Engineer: The target is the E3 SUMO-protein ligase NSE2, with this sequence: MIVTQSQTNFICPITQLEMKKPVKNKVCGHTYEEEAIVRMIESKHRRRKKACCPKIGCSHTDVKMSDLVQDEALRRAIESHNKKRNRHSE

The starting nanobody is: QVQLQESGGGLVQAGGSLRLSCAVSGIDFSDSILYWYRQAPGKQRELVAIIFDDGSTLYADSAKGRFTISRDNTKNTVYLQMDNLKPEDTAVYYCNAFSDKNNYWGQGTQVTVSS

Co-folded model of the target and the binder:
Amino acid sequence: MIVTQSQTNFICPITQLEMKKPVKNKVCGHTYEEEAIVRMIESKHRRRKKACCPKIGCSHTDVKMSDLVQDEALRRAIESHNKKRNRHSE
Amino acid sequence: QVQLQESGGGLVQAGGSLRLSCAVSGIDFSDSILYWYRQAPGKQRELVAIIFDDGSTLYADSAKGRFTISRDNTKNTVYLQMDNLKPEDTAVYYCNAFSDKNNYWGQGTQVTVSS
């Protein structure tokens, strides 16, 4: 019944949807959907702006592509959670 | 006060088209990321499309090739052109603006596609 910390960490702050390919920012430790954060960074850079970390409460103001790493453990945790939900309909 | 007002919904036959609009006030629209979501009765809300502040876009698989998101920064308005509509597109459509780490939601507009 209770939603754990790990389940709330499954939601991308940009898309408001569960992540499929999570990436972690090595500077602030927050995670995002890869395509969303990449697009956000590119969009801000095309407008000559810095991309602030989209996580509420985070003070990191210069998210860079080089700071993003694949979060394989989180991806597996999300995939495992989804298998349980999909089996519910069976 | 942040306000998002959707319009353009209605009843349309399968194969038809609709254009949704969402007028936004109370935020810096040109710096915002804009979204369309939809929710059919008894189903979870799902993403339809995203348009970023530079105009680049991202679509859900269900929308690709049929729907086009666009924005007009001079009118503070985001649009969703929906073509070749199918009964499974029937839902309440919501616009959303992501600005300054917050998401703001409209109240939704009903789209009903009859066979």

How does it sit?

Analyst: All structures and binding changes here are computed predictions, not laboratory measurements. Numbering is sequential along each chain.

The binder's CDR1 and CDR2 meet a target helix. Binder Asp31, Asp53 and Asp54 form salt bridges with a basic patch of target Lys44, Arg46, Arg47 and Lys49, while binder Phe52 rests on target Arg39 and Met40. Binder Tyr35, the framework and CDR3 engage the target loop around Ile14, and CDR3 also reaches the loop around target Pro54.

Engineer: What does L58K do in CDR2?

Analyst: Predicted binding is weaker. Leucine lay against target Glu35, and lysine forms a salt bridge with it, but binder Asp54 and Lys101 each lose a hydrogen bond. The new charge pair apparently does not repay those losses.

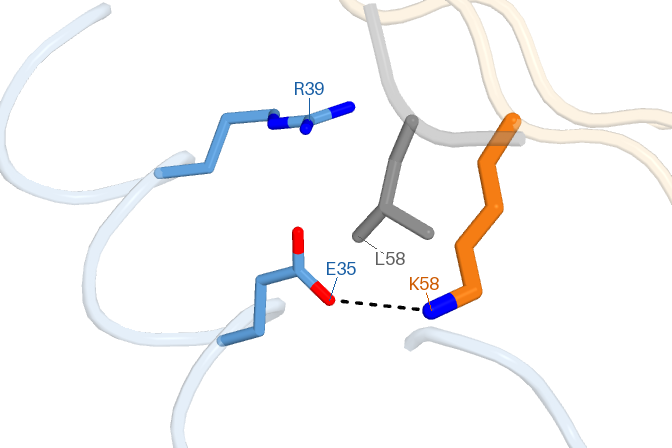
L58K beside target Glu35 and Arg39, with the old side chain gray, the new one orange and target residues blue. Throughout, dashed lines are the polar contacts of just the one model drawn; the text counts only contacts that most of the models share.

Engineer: And Y35W in CDR1?

Analyst: It is predicted to be neutral, so the starting design remains the incumbent. Like tyrosine, tryptophan touches target Ile14 and hydrogen bonds to its backbone, so the larger ring seems to add little.

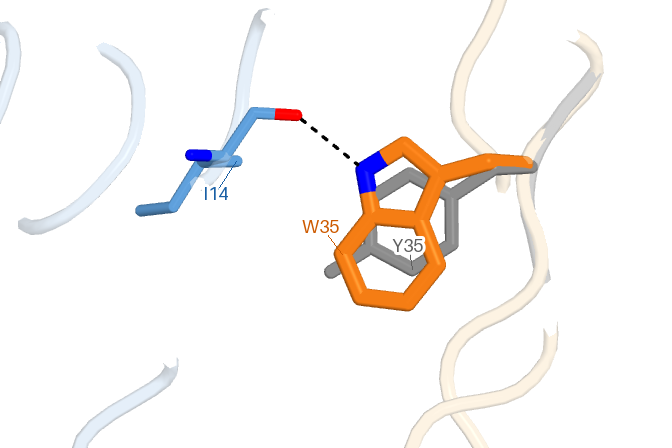
Y35W near target Ile14, with the old binder overlaid on the new pose.

Engineer: What about D54A+L58I in CDR2?

Analyst: Predicted affinity increases, and this candidate becomes the incumbent. Binder Ala54 gives up aspartate's salt bridge to target Arg46 and side-chain hydrogen bond to Ser43, but keeps the backbone bond and nestles against Ser43, Arg46 and Arg47. Binder Ile58 reaches target Arg39 as well as Glu35. Closer packing may explain the gain, though neither change can be credited alone.

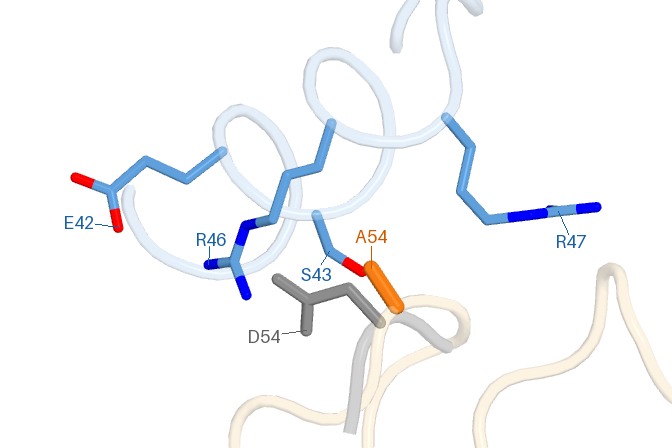
D54A with target Ser43, Arg46 and Arg47.

Engineer: How does the neighboring change D53T fare?

Analyst: Predicted binding is much weaker. Binder Asp53 hydrogen bonds to target Ser43 and pairs with both Lys44 and Arg47, whereas threonine only grazes them. A carboxylate seems well suited to this cluster of positive charges and hydrogen bond donors.

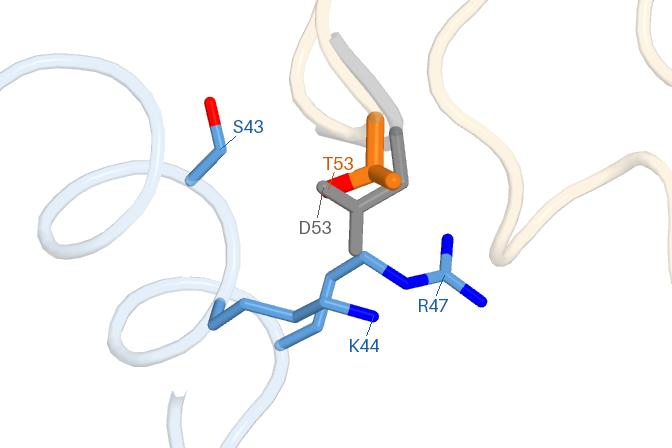
D53T with target Ser43, Lys44 and Arg47.

Engineer: And T57Y, further along CDR2?

Analyst: Predicted affinity is essentially unchanged, and threonine stays. Either residue bonds to target Arg39 through its own backbone, which probably explains why the side chain matters little.

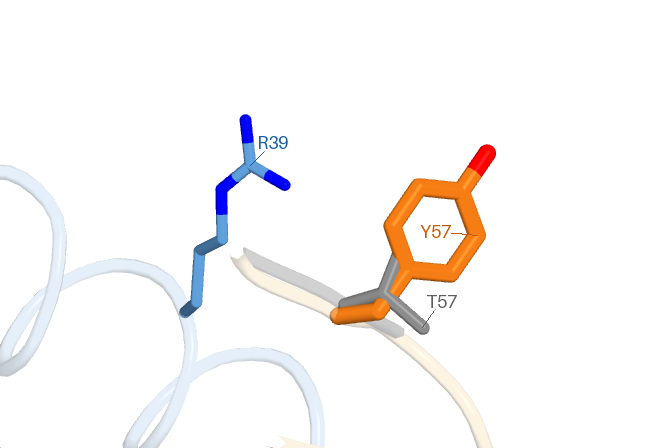
T57Y beside target Arg39.

Engineer: What happens with F52P in the same loop?

Analyst: It is predicted to be strongly deleterious. The incumbent's phenylalanine covers target Arg39, Met40 and Ser43, while the proline candidate cannot be placed reliably on the target. Losing the ring or constraining the backbone could be responsible.

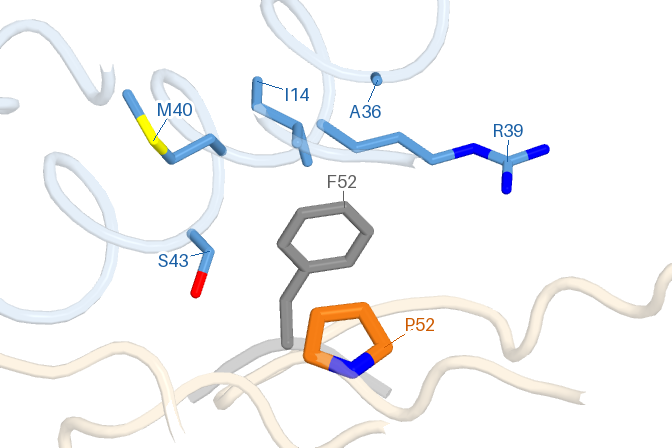
F52P with target Arg39, Met40 and Ser43.

Engineer: Suppose CDR2 and CDR3 change together, with A54Y+K101M?

Analyst: Predicted affinity decreases sharply. Binder Tyr54 lies against target Arg39 and Ser43, losing alanine's backbone bond and its contacts with Arg46 and Arg47. Binder Met101 touches target Cys52 and Ser59 but cannot replace lysine's hydrogen bonds to the backbones of target Cys53 and Cys58. Either loss could matter.

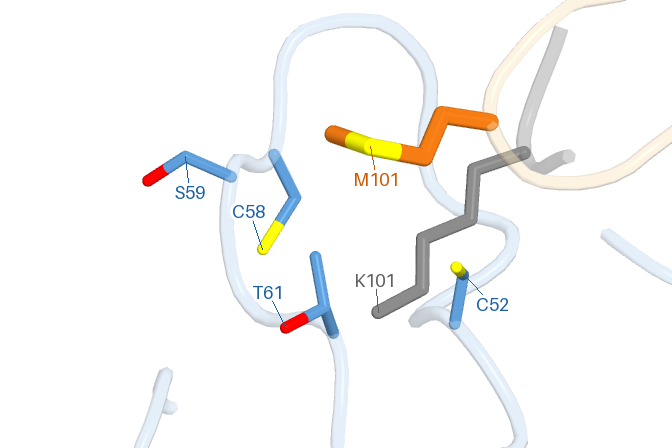
K101M near target Cys52, Cys58 and Ser59, with the old binder overlaid on the new pose.

Engineer: What about D53L+A54L in CDR2?

Analyst: This pair makes predicted binding far weaker. Both leucines sit against the target helix, but binder Asp53's bonds to target Ser43 and salt bridges to Lys44 and Arg47 are gone. Taken with D53T, this suggests that nonpolar contact cannot replace that network, though Leu54 may share the blame.

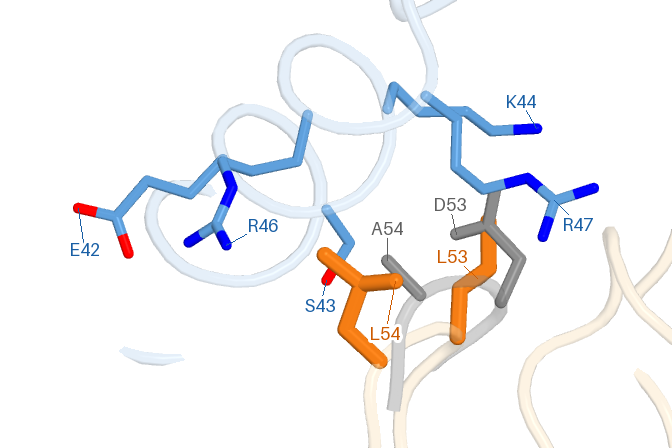
D53L+A54L with target Ser43, Lys44, Arg46 and Arg47.

Engineer: And F52L?

Analyst: There is a large decrease in predicted affinity. Of phenylalanine's partners, leucine keeps only target Arg39. The pose shifts, and binder Tyr37 loses its hydrogen bond to the backbone of target Thr15. Being hydrophobic is apparently not enough here.

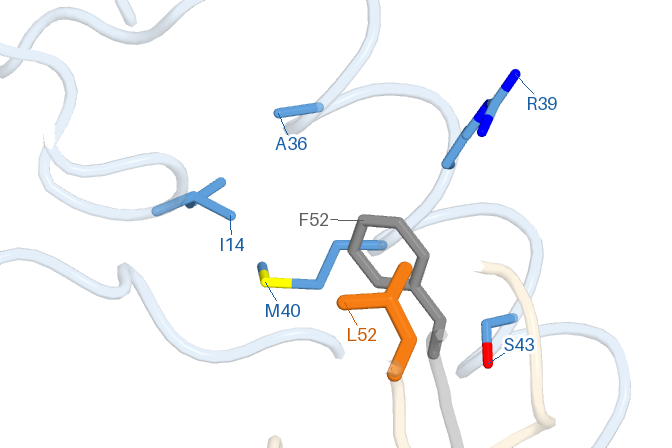
F52L with target Arg39, Met40 and Ser43.

Engineer: How does F52Y compare with the incumbent?

Analyst: It is predicted to be neutral, so phenylalanine stays. Tyrosine preserves the contacts with target Arg39, Met40 and Ser43, and adds a hydrogen bond to the backbone of Ala36 without evident benefit. The shared ring seems to be what counts.

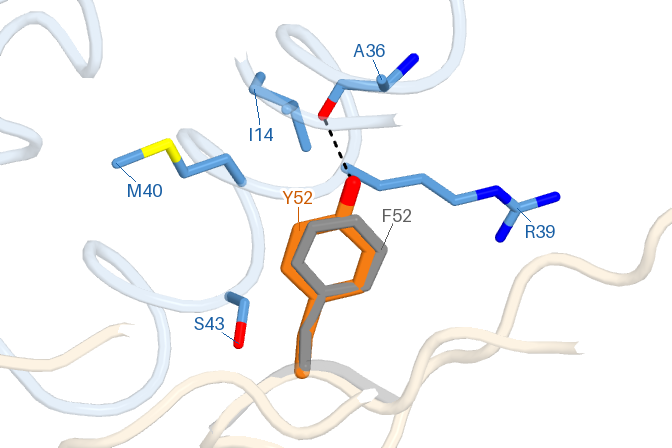
F52Y with target Ala36, Arg39, Met40 and Ser43.

Engineer: What does D31Y+I58M do across CDR1 and CDR2?

Analyst: Predicted binding is weaker. Binder Tyr31 keeps the backbone bond to target Lys44 and leans on Arg47 and Lys49, but forfeits aspartate's salt bridges to those residues. Binder Met58 retains isoleucine's partners and adds target Ala36. The lost charge is the likelier cause, although the changes are not separated.

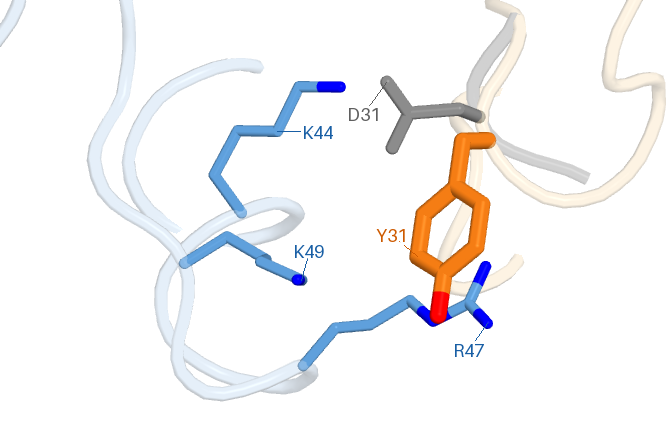
D31Y with target Lys44, Arg47 and Lys49.

Engineer: And F52V?

Analyst: Predicted affinity decreases greatly. Valine touches target Arg39 and Ser43 but misses Met40, and binder Asp31 and Asp53 lose backbone bonds to the helix. Leucine also misses Met40, which suggests that an aromatic ring is needed to span this surface.

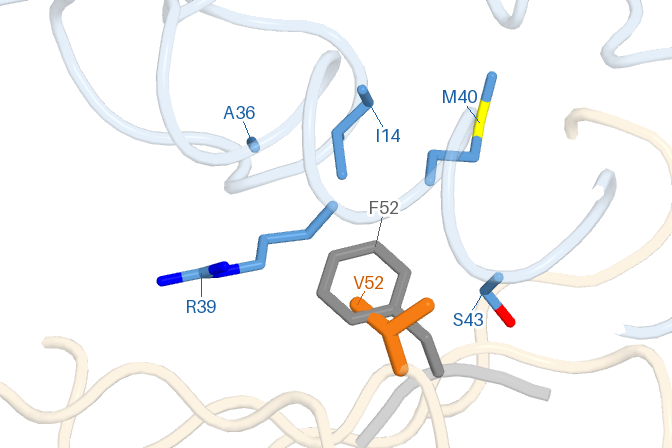
F52V with target Arg39, Met40 and Ser43.

Engineer: What about Y35S in CDR1?

Analyst: It is predicted to be beneficial and joins the incumbent. Serine abandons tyrosine's hold on target Ile14 and has no lasting contact of its own. Meanwhile, binder Tyr37 settles against target Thr15, and binder Phe52 against target Ala36. The neighbors may seat better, but bulky tryptophan was tolerated, so the contacts do not fully explain the gain.

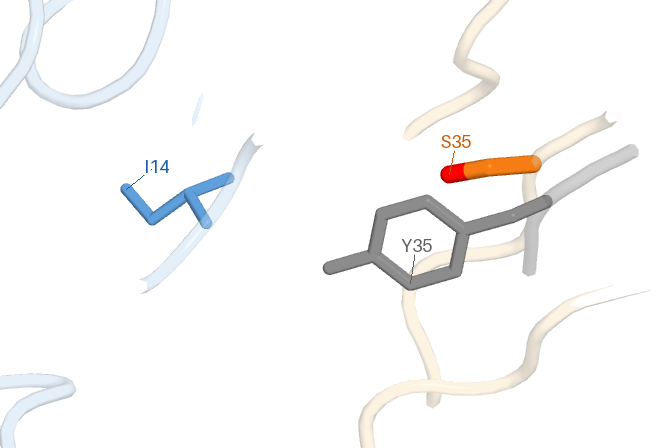
Y35S beside target Ile14.

Engineer: How does S30G fare in that loop?

Analyst: Predicted binding holds steady, and serine stays. The hydrogen bond to target Arg47 comes from the binder's backbone, which glycine also supplies.

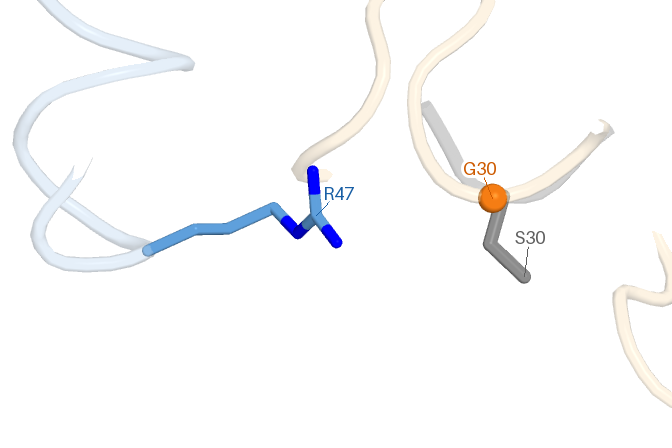
S30G beside target Arg47.

Engineer: And I58R in CDR2?

Analyst: It is predicted to be deleterious. Arginine gains a salt bridge to target Glu35 but loses isoleucine's contact with Ala36, and binder Ser30 and Thr57 lose their backbone bonds to the target. As with lysine, a long, positive side chain seems to unsettle the interface, perhaps because target Arg39 is close.

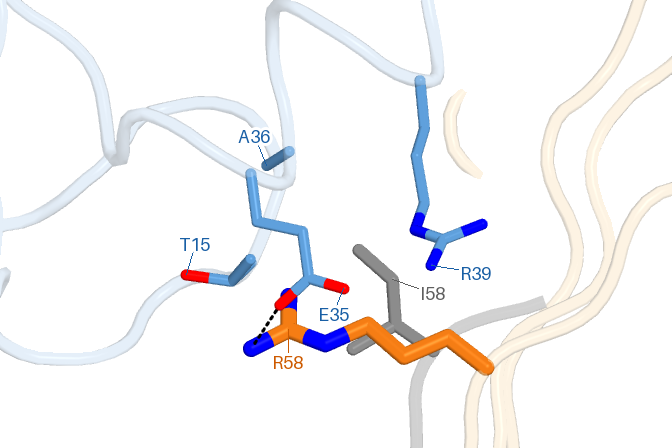
I58R with target Glu35, Ala36 and Arg39.

Engineer: What does S30I do in CDR1?

Analyst: Predicted affinity is about the same, so the change is not kept. Isoleucine only brushes target Arg47 and the backbone bond disappears, suggesting that this bond contributes little.

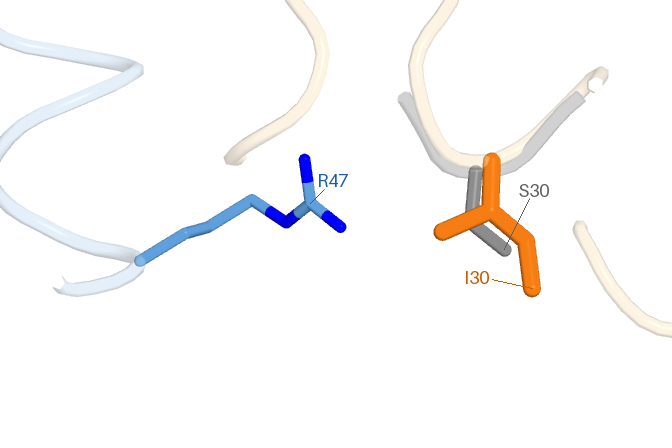
S30I beside target Arg47.

Engineer: And N103H in CDR3?

Analyst: Predicted binding is stronger, making this candidate the incumbent. In the preceding incumbent, asparagine simply rests against target Gln16. Histidine keeps that contact and hydrogen bonds to both Gln16 and the backbone of target Pro13. Its ring, able to donate and accept hydrogen bonds, plausibly fits this loop better.

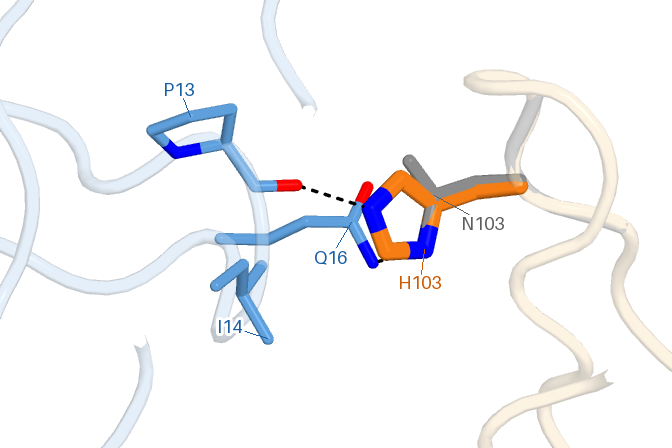
N103H with target Pro13, Ile14 and Gln16.

Engineer: Which design is best overall?

Analyst: The one carrying Y35S+D54A+L58I+N103H. Its interface is confidently modelled, and its predicted binding is far stronger than at the start. Its sequence is: QVQLQESGGGLVQAGGSLRLSCAVSGIDFSDSILSWYRQAPGKQRELVAIIFDAGSTIYADSAKGRFTISRDNTKNTVYLQMDNLKPEDTAVYYCNAFSDKNHYWGQGTQVTVSS

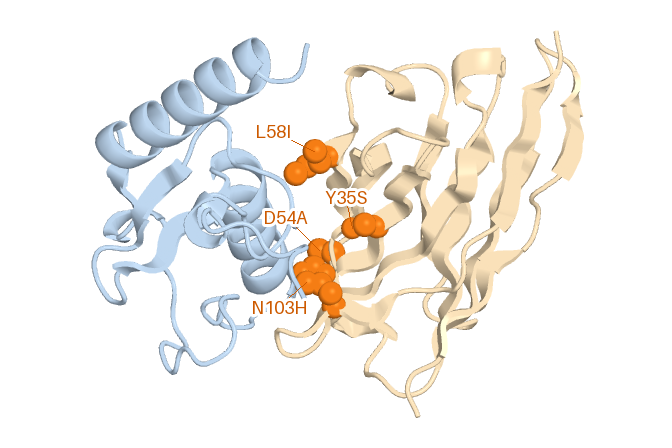
The final complex, with the target pale blue, the binder pale orange and side chains that differ from the start as orange spheres.

Engineer: So what does this target want from a binder?

Analyst: The predictions favor an aromatic ring at binder position 52, lying over target Arg39 and Met40, and aspartate at 53, engaging target Ser43, Lys44 and Arg47. On the less certain evidence of paired changes, they also favor binder Asp31 against the basic patch, a small Ala54, a nonpolar Ile58, and Lys101 bonding to the target's backbone. Near the target's Pro13 to Gln16 loop, they prefer serine at binder position 35 and a hydrogen-bonding histidine at 103.

Binder positions 30 and 57 tolerate the changes tried. The predictions argue against removing the ring at 52, removing the charge at 53, or putting a positive residue at 58, even though it can pair with target Glu35.